The patch of 6-carboxy-5,6,7,8-tetrahydropterin synthase that this minibinder covers is a set of exposed strands flanked by loops. Here the bacterial enzyme offers backbone groups for hydrogen bonding, several histidines and acidic side chains, and a leucine beside a tyrosine. Every structure and outcome below is computed, and none comes from a binding experiment.

Target sequence: MHTVHLSKSYGFEAAHCLPKAPDGHKCRNLHGHSFKFDVEVRGQVPDETAWFMDYKDISKVVKPLVEELDHTYLNDIPGLEDGTSEVLARWLWKRLENNIQGLHRVTVYETDTSRCDYFGEED

Starting binder, 68 residues: GKIEVYMYVIRKNGKIYILLIYIDENGNEQVVEFESREKNTKGLVKLIKRLIKRFGKELVKKEEIDLQ

Predicted structure:
């Protein structure tokens, strides 16, 4: 028996703004792009079956959320009024945590080189 | 009057950029950018048209530009 992390990537198109960004900040104004996010699960692989989870089972839970987000104005979606990648990562986690076994991390990519990782930790 | 918005759909380097250009109430030129990796623009243009109306503006021109 050994431990693995499985991850699946999803994308959608959306518009948003960051209302709490400093005055004069570009992102305070309406803009949009292709968003990417990863859903990562952690679990043990039994020697008997040699696999942990079907990627299709991740997608069954995630695809309805992609449909809810895709081609929308994110700030109109309850819980996404602030529009940030940090808030989106947490919003996704809350919608997934009781429906995906072993949910470990949600990652939202703001750019090709920038990402926000959320592990479900609250204060 | 509503503020008139010009839309430019630009294809460059495998990406799509949609620029909205308008003169605001203070006389200043504003540029709003949408960047997408989608192959076609129909859905994104539809979203943006709804947002133009939502924010009280009027789309008066749409132009497509292929820069490759």
């Amino acid at each position: 028996m050994h431990t693995v992390h499985l991850s699946k990537s999803y994308g959608f198109e959306a518009a948003h703004c960051l209302p709490k960004a400093p005055d004069g900040h570009k992102c305070r104004n309406l803009h949009g792009h292709s968003f990417k996010f990863d859903v990562e699960v952690r679990g043990q692989v039994p020697d008997e079956t040699a696999w942990f989870m079907d990627y299709k089972d991740i997608s069954k839970v995630v695809k309805p959320l992609v449909e809810e987000l895709d081609h929308t104005y994110l700030n109109d979606i309850p819980g996404l009024e602030d529009g940030t990648s940090e808030v989106l990562a947490r919003w996704l986690w809350k919608r997934l945590e009781n429906n995906i076994q072993g949910l470990h991390r949600v990652t939202v990519y703001e750019t090709d080189t920038s990402r926000c990782d959320y592990f479900g930790e609250e204060d | 009057g509503k503020i008139e918005v010009y839309m430019y759909v630009i294809r460059k380097n495998g990406k799509i950029y949609i620029l909205l250009i308008y003169i605001d109430e203070n006389g200043n030129e504003q540029v709003v950018e949408f960047e997408s990796r989608e192959k076609n623009t129909k859905g994104l243009v539809k979203l943006i048209k709804r947002l133009i109306k939502r924010f009280g503006k009027e789309l008066v021109k749409k132009e497509e530009i292929d820069l490759q």

The binder meets this surface with its third strand, the following loop and its first helix. Each trial makes replacements in the current lead, initially the starting design.

Binder Glu38 hydrogen-bonds to target His71 and sits against the like-charged Glu13, while binder Gly43 just grazes His71. Is Glu38Arg + Gly43Lys an upgrade or a downgrade for binding? Neither; a predicted sideways move, so the starting design stays. Arg38 keeps the hydrogen bond and adds a salt bridge to target Asp70, and Lys43 rests on His71. These attractive contacts bring no evident benefit.

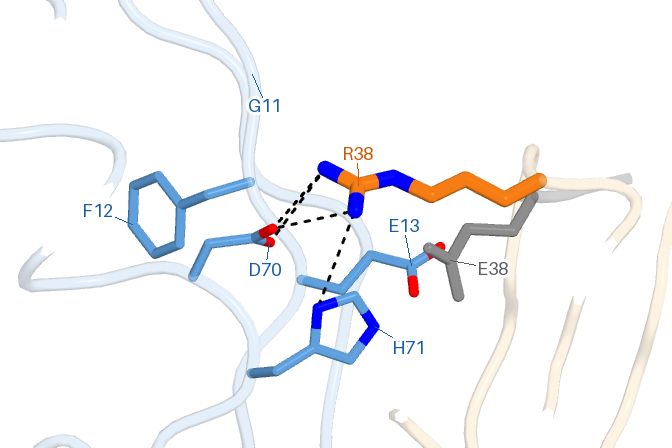
Glu38Arg near target Glu13, Asp70 and His71, with the old side chain gray, the new one orange and target residues blue. The close-ups each come from a single predicted structure, whose polar contacts are dashed; the description keeps to bonds found in a majority of the models.

Binder Glu33 pairs backbone to backbone with target Gly32, and binder Phe55 lies against target Leu30 and Tyr73. Would the design bind better or worse after Glu33Ile + Phe55Ile? Far worse, the prediction says. No reliable bound arrangement emerges. Isoleucine can still make backbone bonds, which casts suspicion on the lost aromatic ring, though either replacement could be responsible.

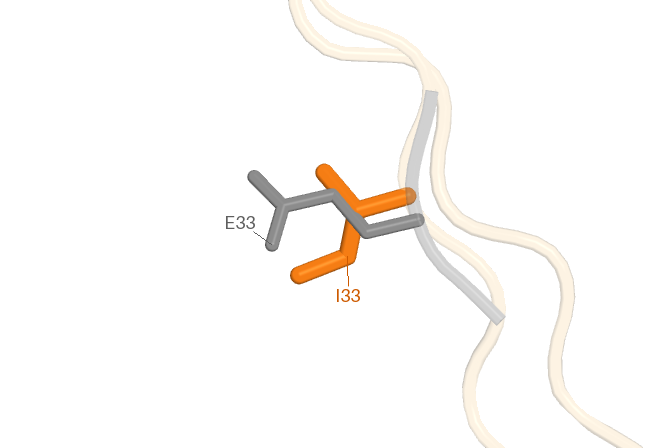
Glu33Ile, with no target residue near enough to draw.

Binder Arg37 makes a backbone hydrogen bond to target Ser34 and a salt bridge to Asp112, while binder Phe55 covers target Leu30 and Tyr73. How does binding shift, if at all, with Arg37Ser + Phe55Val? Predicted binding shifts sharply downward. The binder cannot be placed with confidence, perhaps because serine gives up the charge and valine offers much less packing surface.

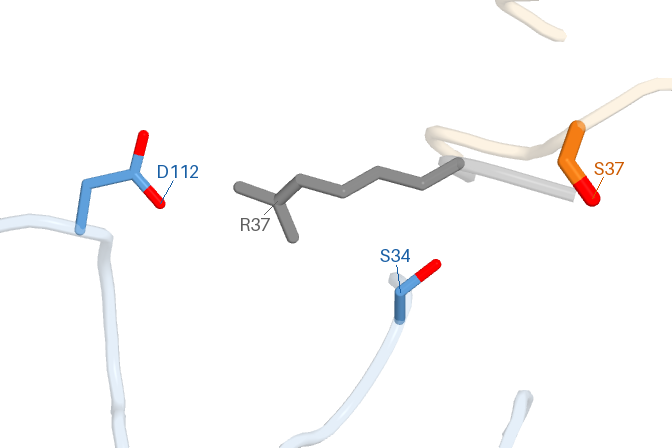
Arg37Ser beside target Ser34 and Asp112.

Binder Phe34 contacts target Ala15, Leu30, His31 and Gly32, whereas binder Ile48 has no consistent contact with the target. Is Phe34Met + Ile48Phe a gain or a loss for binding? Seemingly a large gain in the model, and this becomes the current lead. Met34 settles against target Glu13, Gly32 and His33, and Phe48 reaches Ala15. Binder Leu44 picks up target Glu13, although binder Glu35 loses its backbone bond to Gly32. The replacements may cooperate, with a flexible methionine on the strand making room for a ring from the helix.

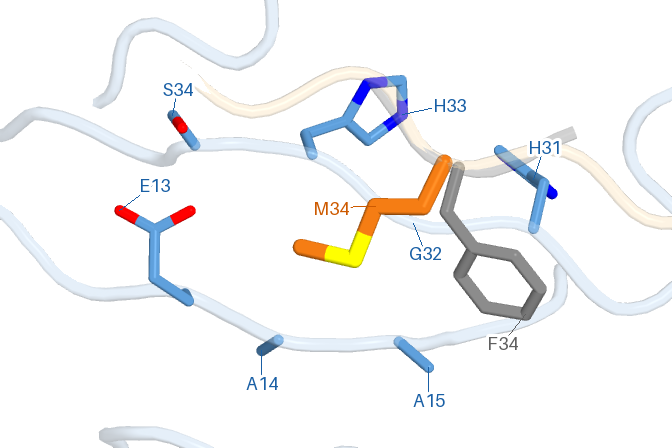
Phe34Met among target Glu13, Ala15, His31, Gly32 and His33.

Binder Val32 touches target Leu30, and binder Leu44 touches target Glu13 and His71. Is Val32Gln + Leu44Met favourable or unfavourable for binding? Favourable, as computed, and both replacements join the current lead. Gln32 hydrogen-bonds to the backbone of target Lys26 and leans on Lys26 and His31, while Met44 adds target Ala14. The backbones of binder Val31 and Arg37 gain bonds to target Lys26 and Glu13, respectively. Some bonds disappear, including binder Glu33 to target Gly32, but the longer side chains may seat the binder better overall.

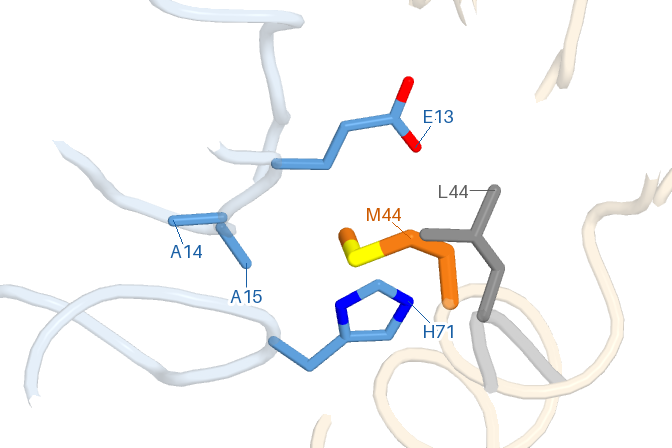
Leu44Met with target Glu13, Ala14, Ala15 and His71.

Binder Tyr22 only brushes target Asn29, and binder Ser36 hydrogen-bonds to target Glu13. So, Tyr22Phe + Ser36Thr: good idea or bad idea? Neither, really. Predicted binding holds about steady, and the current lead stays. Phe22 meets target Asn29 and Leu30, and Thr36 preserves the Glu13 bond. Binder Gln30 and Asn40 gain contacts while binder Arg37 lets go of target Ser34, so the changes may cancel.

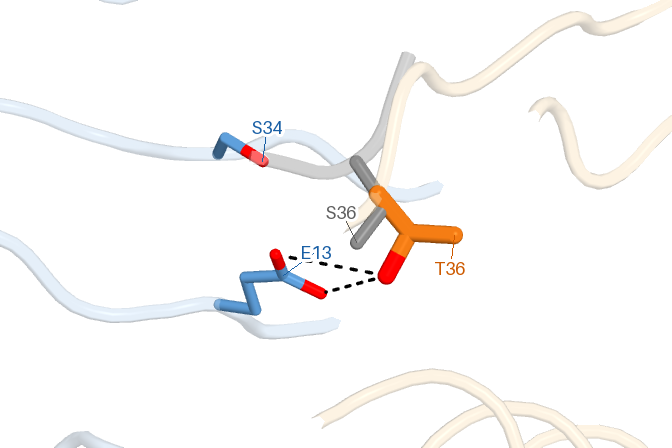
Ser36Thr next to target Glu13 and Ser34.

Binder Gln32 bonds to the backbone of target Lys26 and touches His31, while binder Ile52 skims target Leu30. Is Gln32Phe + Ile52Trp an upgrade or a downgrade? A large predicted downgrade. Phe32 lies against target Lys26, Asn29 and His31, but its ring cannot supply glutamine's hydrogen bond. Trp52 still hardly reaches Leu30. The missing bond or the extra bulk could be the cost.

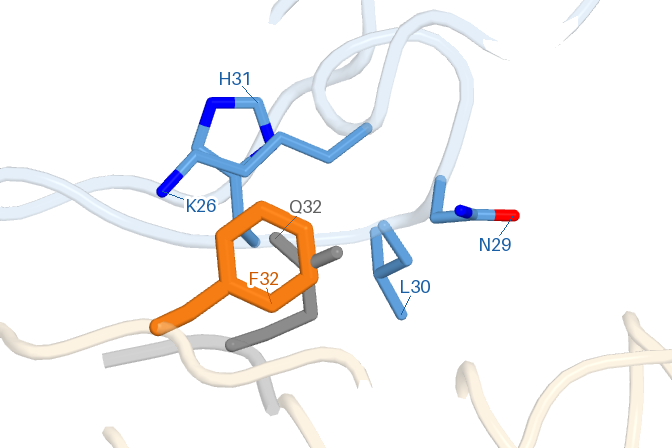
Gln32Phe with target Lys26, Asn29, Leu30 and His31.

On the binder's helix, Gly43 lightly touches target His71, and Leu47 rests on target His71 and Thr72. Would binding be better or worse after Gly43Ala + Leu47Val? Much worse, according to the model, which finds no dependable placement. Valine may be too short to fill leucine's space, or alanine's methyl group may crowd a close approach.

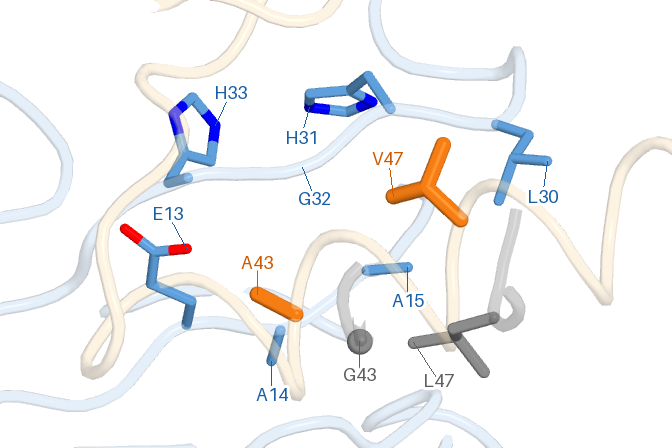
Gly43Ala + Leu47Val laid onto the current lead's pose, near target Glu13, Ala15, Leu30 and His31.

In the binder's loop, Arg37 engages target Glu13, Ser34 and Asp112, and Glu38 hydrogen-bonds to target His71 and, through its backbone, Glu13. Which way, if any, does binding shift with Arg37Asn + Glu38Asp? Steeply downward, by prediction. The bound geometry becomes uncertain. Removing a positive charge while keeping a negative one plausibly suits this acidic patch poorly, and both side chains lose reach.

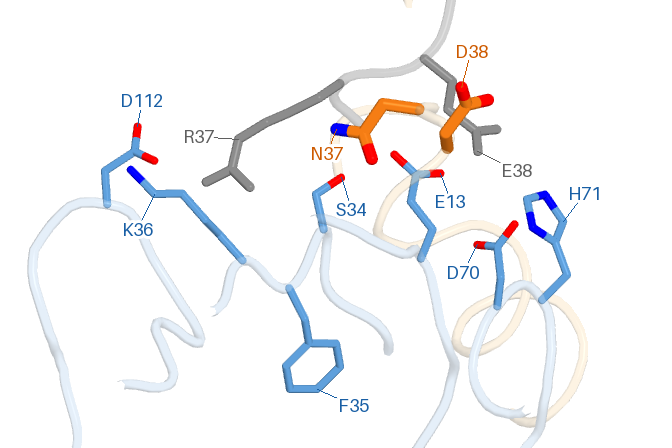
Arg37Asn + Glu38Asp overlaid on the current lead's pose, with target Glu13, Ser34, Asp70, His71 and Asp112.

Binder Gln32 reaches target Lys26 and His31, and binder Met44 spans target Glu13, Ala14 and His71. Is Gln32Thr + Met44Ile a gain or a loss? Seemingly a loss of predicted binding. Thr32 retains only His31, Ile44 misses Ala14, and binder Val31 loses its backbone bond to Lys26. These shorter, branched side chains probably cannot stretch as far.

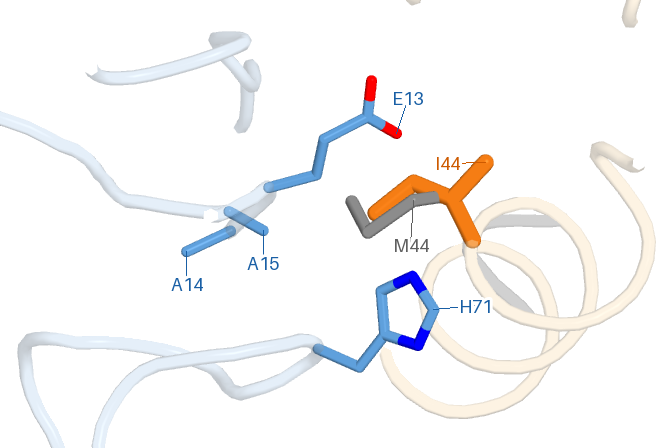
Met44Ile beside target Glu13, Ala14, Ala15 and His71.

Binder Leu20 makes glancing contact with target Leu30, while binder Phe55 presses on target Leu30 and Tyr73. Is Leu20Ser + Phe55Tyr favourable or unfavourable? Strongly unfavourable for computed binding, with no trustworthy complex to inspect. Both replacements bring a hydroxyl toward a greasy patch, where burying it may be costly. Serine could also weaken the binder's own core.

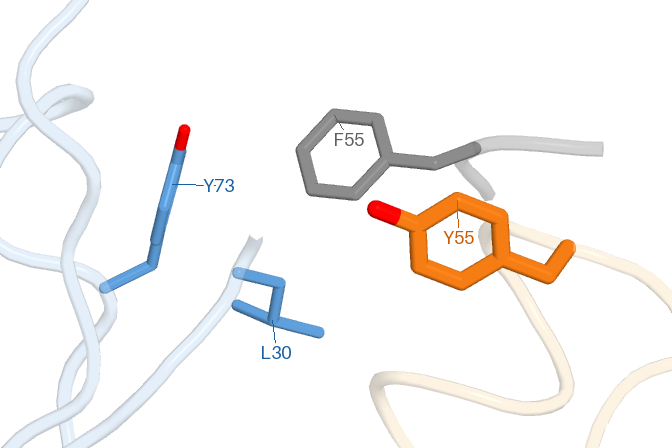
Phe55Tyr placed on the current lead's pose, with target Leu30 and Tyr73.

Binder Met34 lies along target Glu13, Gly32 and His33, and binder Arg54 forms a salt bridge with target Asp76. How about Met34Phe + Arg54Lys: good idea or bad? Bad idea; predicted binding drops a long way. Both new residues keep the same partners, so the contacts do not explain the result. One possibility is that a ring at binder position 34 fits poorly now that Phe48 is present.

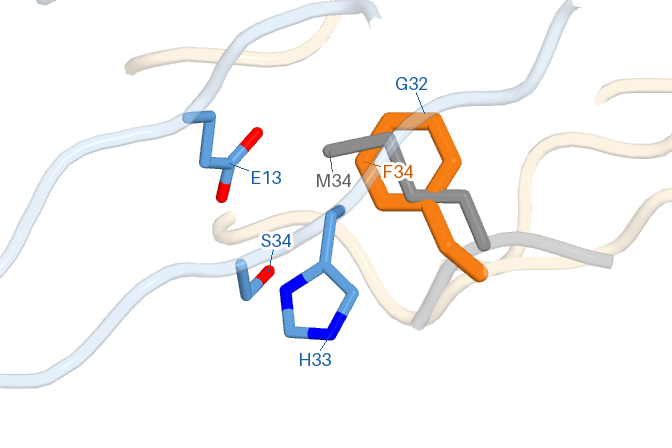
Met34Phe against target Glu13, Gly32, His33 and Ser34.

Binder Leu20 sits at the fringe of target Leu30, and binder Gln32 contacts target Lys26 and His31. Does Leu20Val + Gln32Arg make an upgrade or a downgrade? A major downgrade, as modelled. Arg32 keeps glutamine's contacts, hydrogen bond included, but binder Val31 loses its bond to Lys26 and Val20 has no lasting target contact. Arginine may displace the neighbouring backbone, or valine may loosen the fold.

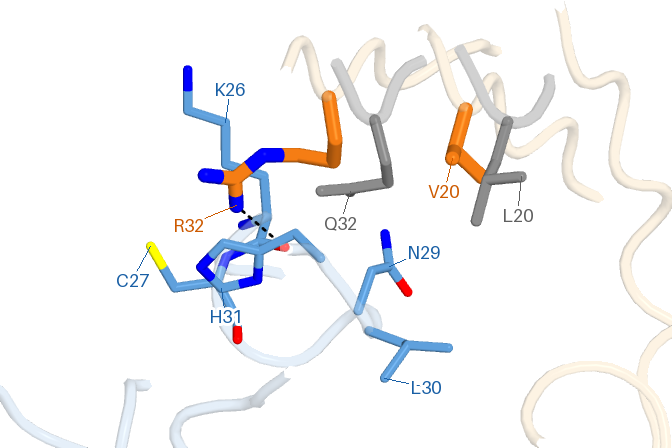
Leu20Val + Gln32Arg around target Lys26, Asn29, Leu30 and His31.

Binder Arg54 pairs with target Asp76, and its neighbour Phe55 sits on target Leu30 and Tyr73. Would the binder hold better or worse after Arg54Met + Phe55Trp? Far worse, going by the prediction. Met54 touches Tyr73 but cannot form the salt bridge, and Trp55 leaves Tyr73 to contact target Cys17, Asn29 and Leu30. The new packing apparently fails to repay what is lost.

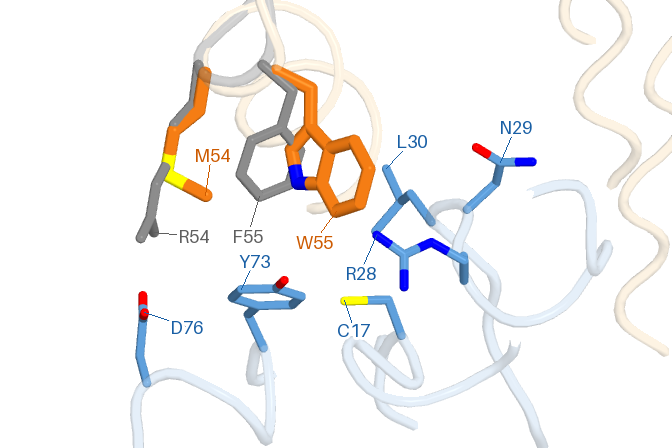
Arg54Met + Phe55Trp with target Cys17, Asn29, Leu30, Tyr73 and Asp76.

Binder Ser36 hydrogen-bonds to target Glu13, and binder Arg37 links target Glu13, Ser34 and Asp112. How does binding move, if at all, with Ser36Leu + Arg37Ser? It is predicted to fall sharply, and the binder's position is left unresolved. Leucine lacks the hydroxyl and serine lacks the charge, which likely undermines this polar network.

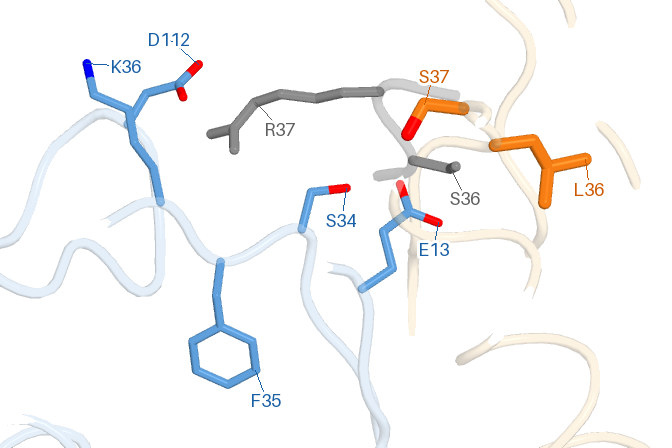
Ser36Leu + Arg37Ser superimposed on the current lead's pose, near target Glu13, Ser34 and Asp112.

Binder Met34 contacts target Glu13, Gly32 and His33, while binder Met44 contacts target Glu13, Ala14 and His71. Would you call Met34His + Met44Leu a gain or a loss? Seemingly a heavy loss of modelled binding. His34 hydrogen-bonds to Glu13 and the His33 backbone, but Leu44 gives up Ala14, and binder Val31 and Gln32 both release target Lys26. The new polar bonds may come at the price of shifting the strand.

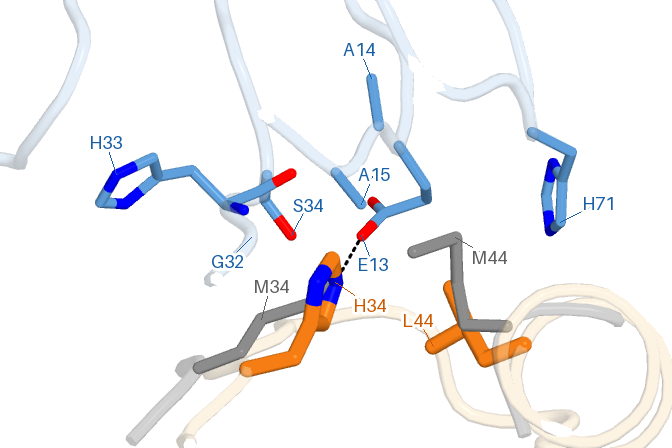
Met34His + Met44Leu among target Glu13, Ala14, Gly32, His33 and His71.

Binder Glu35 bonds through its backbone to target Ser34 and lies near the like-charged Asp112. Binder Phe48 nestles against target Ala15, Leu30 and His31. Is Glu35Thr + Phe48Thr favourable or unfavourable? Very unfavourable for predicted binding, and no convincing pose appears. Any relief of charge repulsion is probably outweighed by trading a large ring for a small polar group.

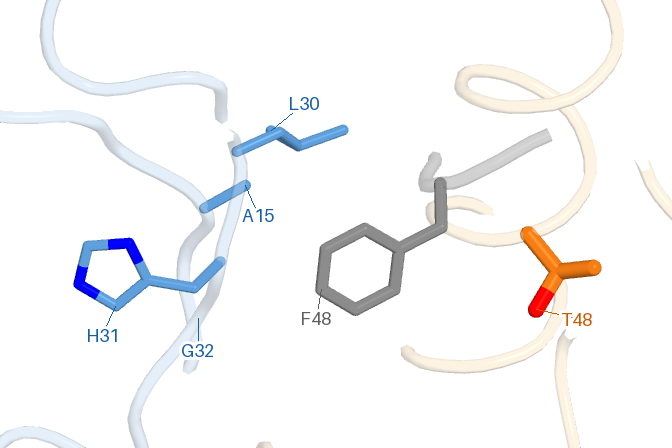
Phe48Thr laid onto the current lead's pose, with target Ala15, Leu30, His31 and Gly32.

Binder Gln32 meets target Lys26 and His31, and binder Met34 meets target Glu13, Gly32 and His33. And Gln32Thr + Met34Phe: good idea or bad? Bad idea; expected binding drops. Thr32 holds only His31, Phe34 keeps Gly32 and His33 but misses Glu13, and binder Val31 loses its Lys26 bond. Both trials with Thr32 shed the Lys26 contacts, suggesting that threonine is too short here.

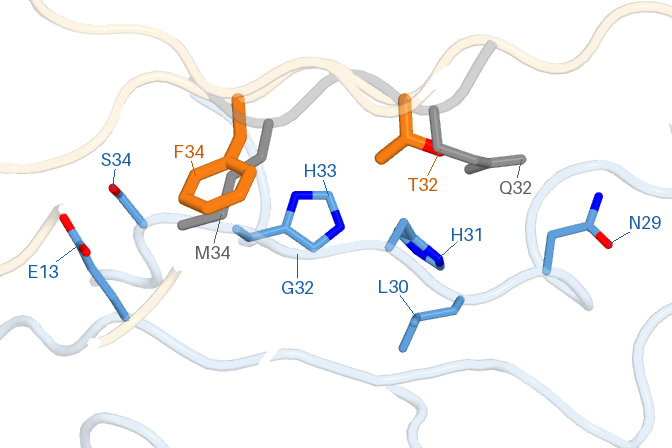
Gln32Thr + Met34Phe near target Glu13, His31, Gly32 and His33.

The best design overall comes from the fifth trial and carries Val32Gln + Phe34Met + Leu44Met + Ile48Phe. It is predicted to bind far better than the start, with a confidently modelled interface.

Final sequence: GKIEVYMYVIRKNGKIYILLIYIDENGNEQVQEMESREKNTKGMVKLFKRLIKRFGKELVKKEEIDLQ

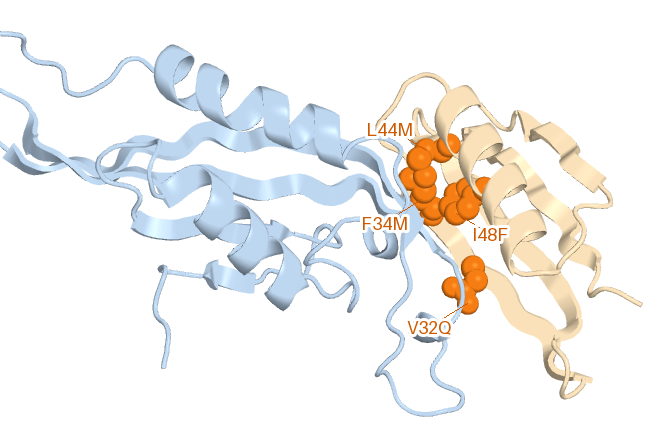
The whole final complex, with the target pale blue, the binder pale orange and side chains that differ from the start as orange spheres.

So what does this target want? Because replacements come in pairs, each single-position preference is an inference. The predictions favour a hydrophobic face on the binder's helix: Met44 reaching target Ala14, Leu47 on target His71 and Thr72, Phe48 on target Ala15, Leu30 and His31, and Leu51 and Phe55 over target Leu30 and Tyr73. On the binder's strand, they favour a flexible methionine at 34 alongside Phe48, and a glutamine at 32 that reaches the backbone of target Lys26. Around that packing, they favour a small hydroxyl side chain at binder position 36 for target Glu13, a long polar one at 38 for target His71, and arginines at 37 and 54 for target Asp112 and Asp76.

They disfavour variants that shorten binder Arg37, shrink the helix's hydrophobic side chains, put a ring at 34 once Phe48 is in place, or exchange Gln32 for threonine, phenylalanine or arginine. Binder Phe55 also looks best left alone, since every variant with a smaller, larger or more polar residue there is predicted to bind far worse.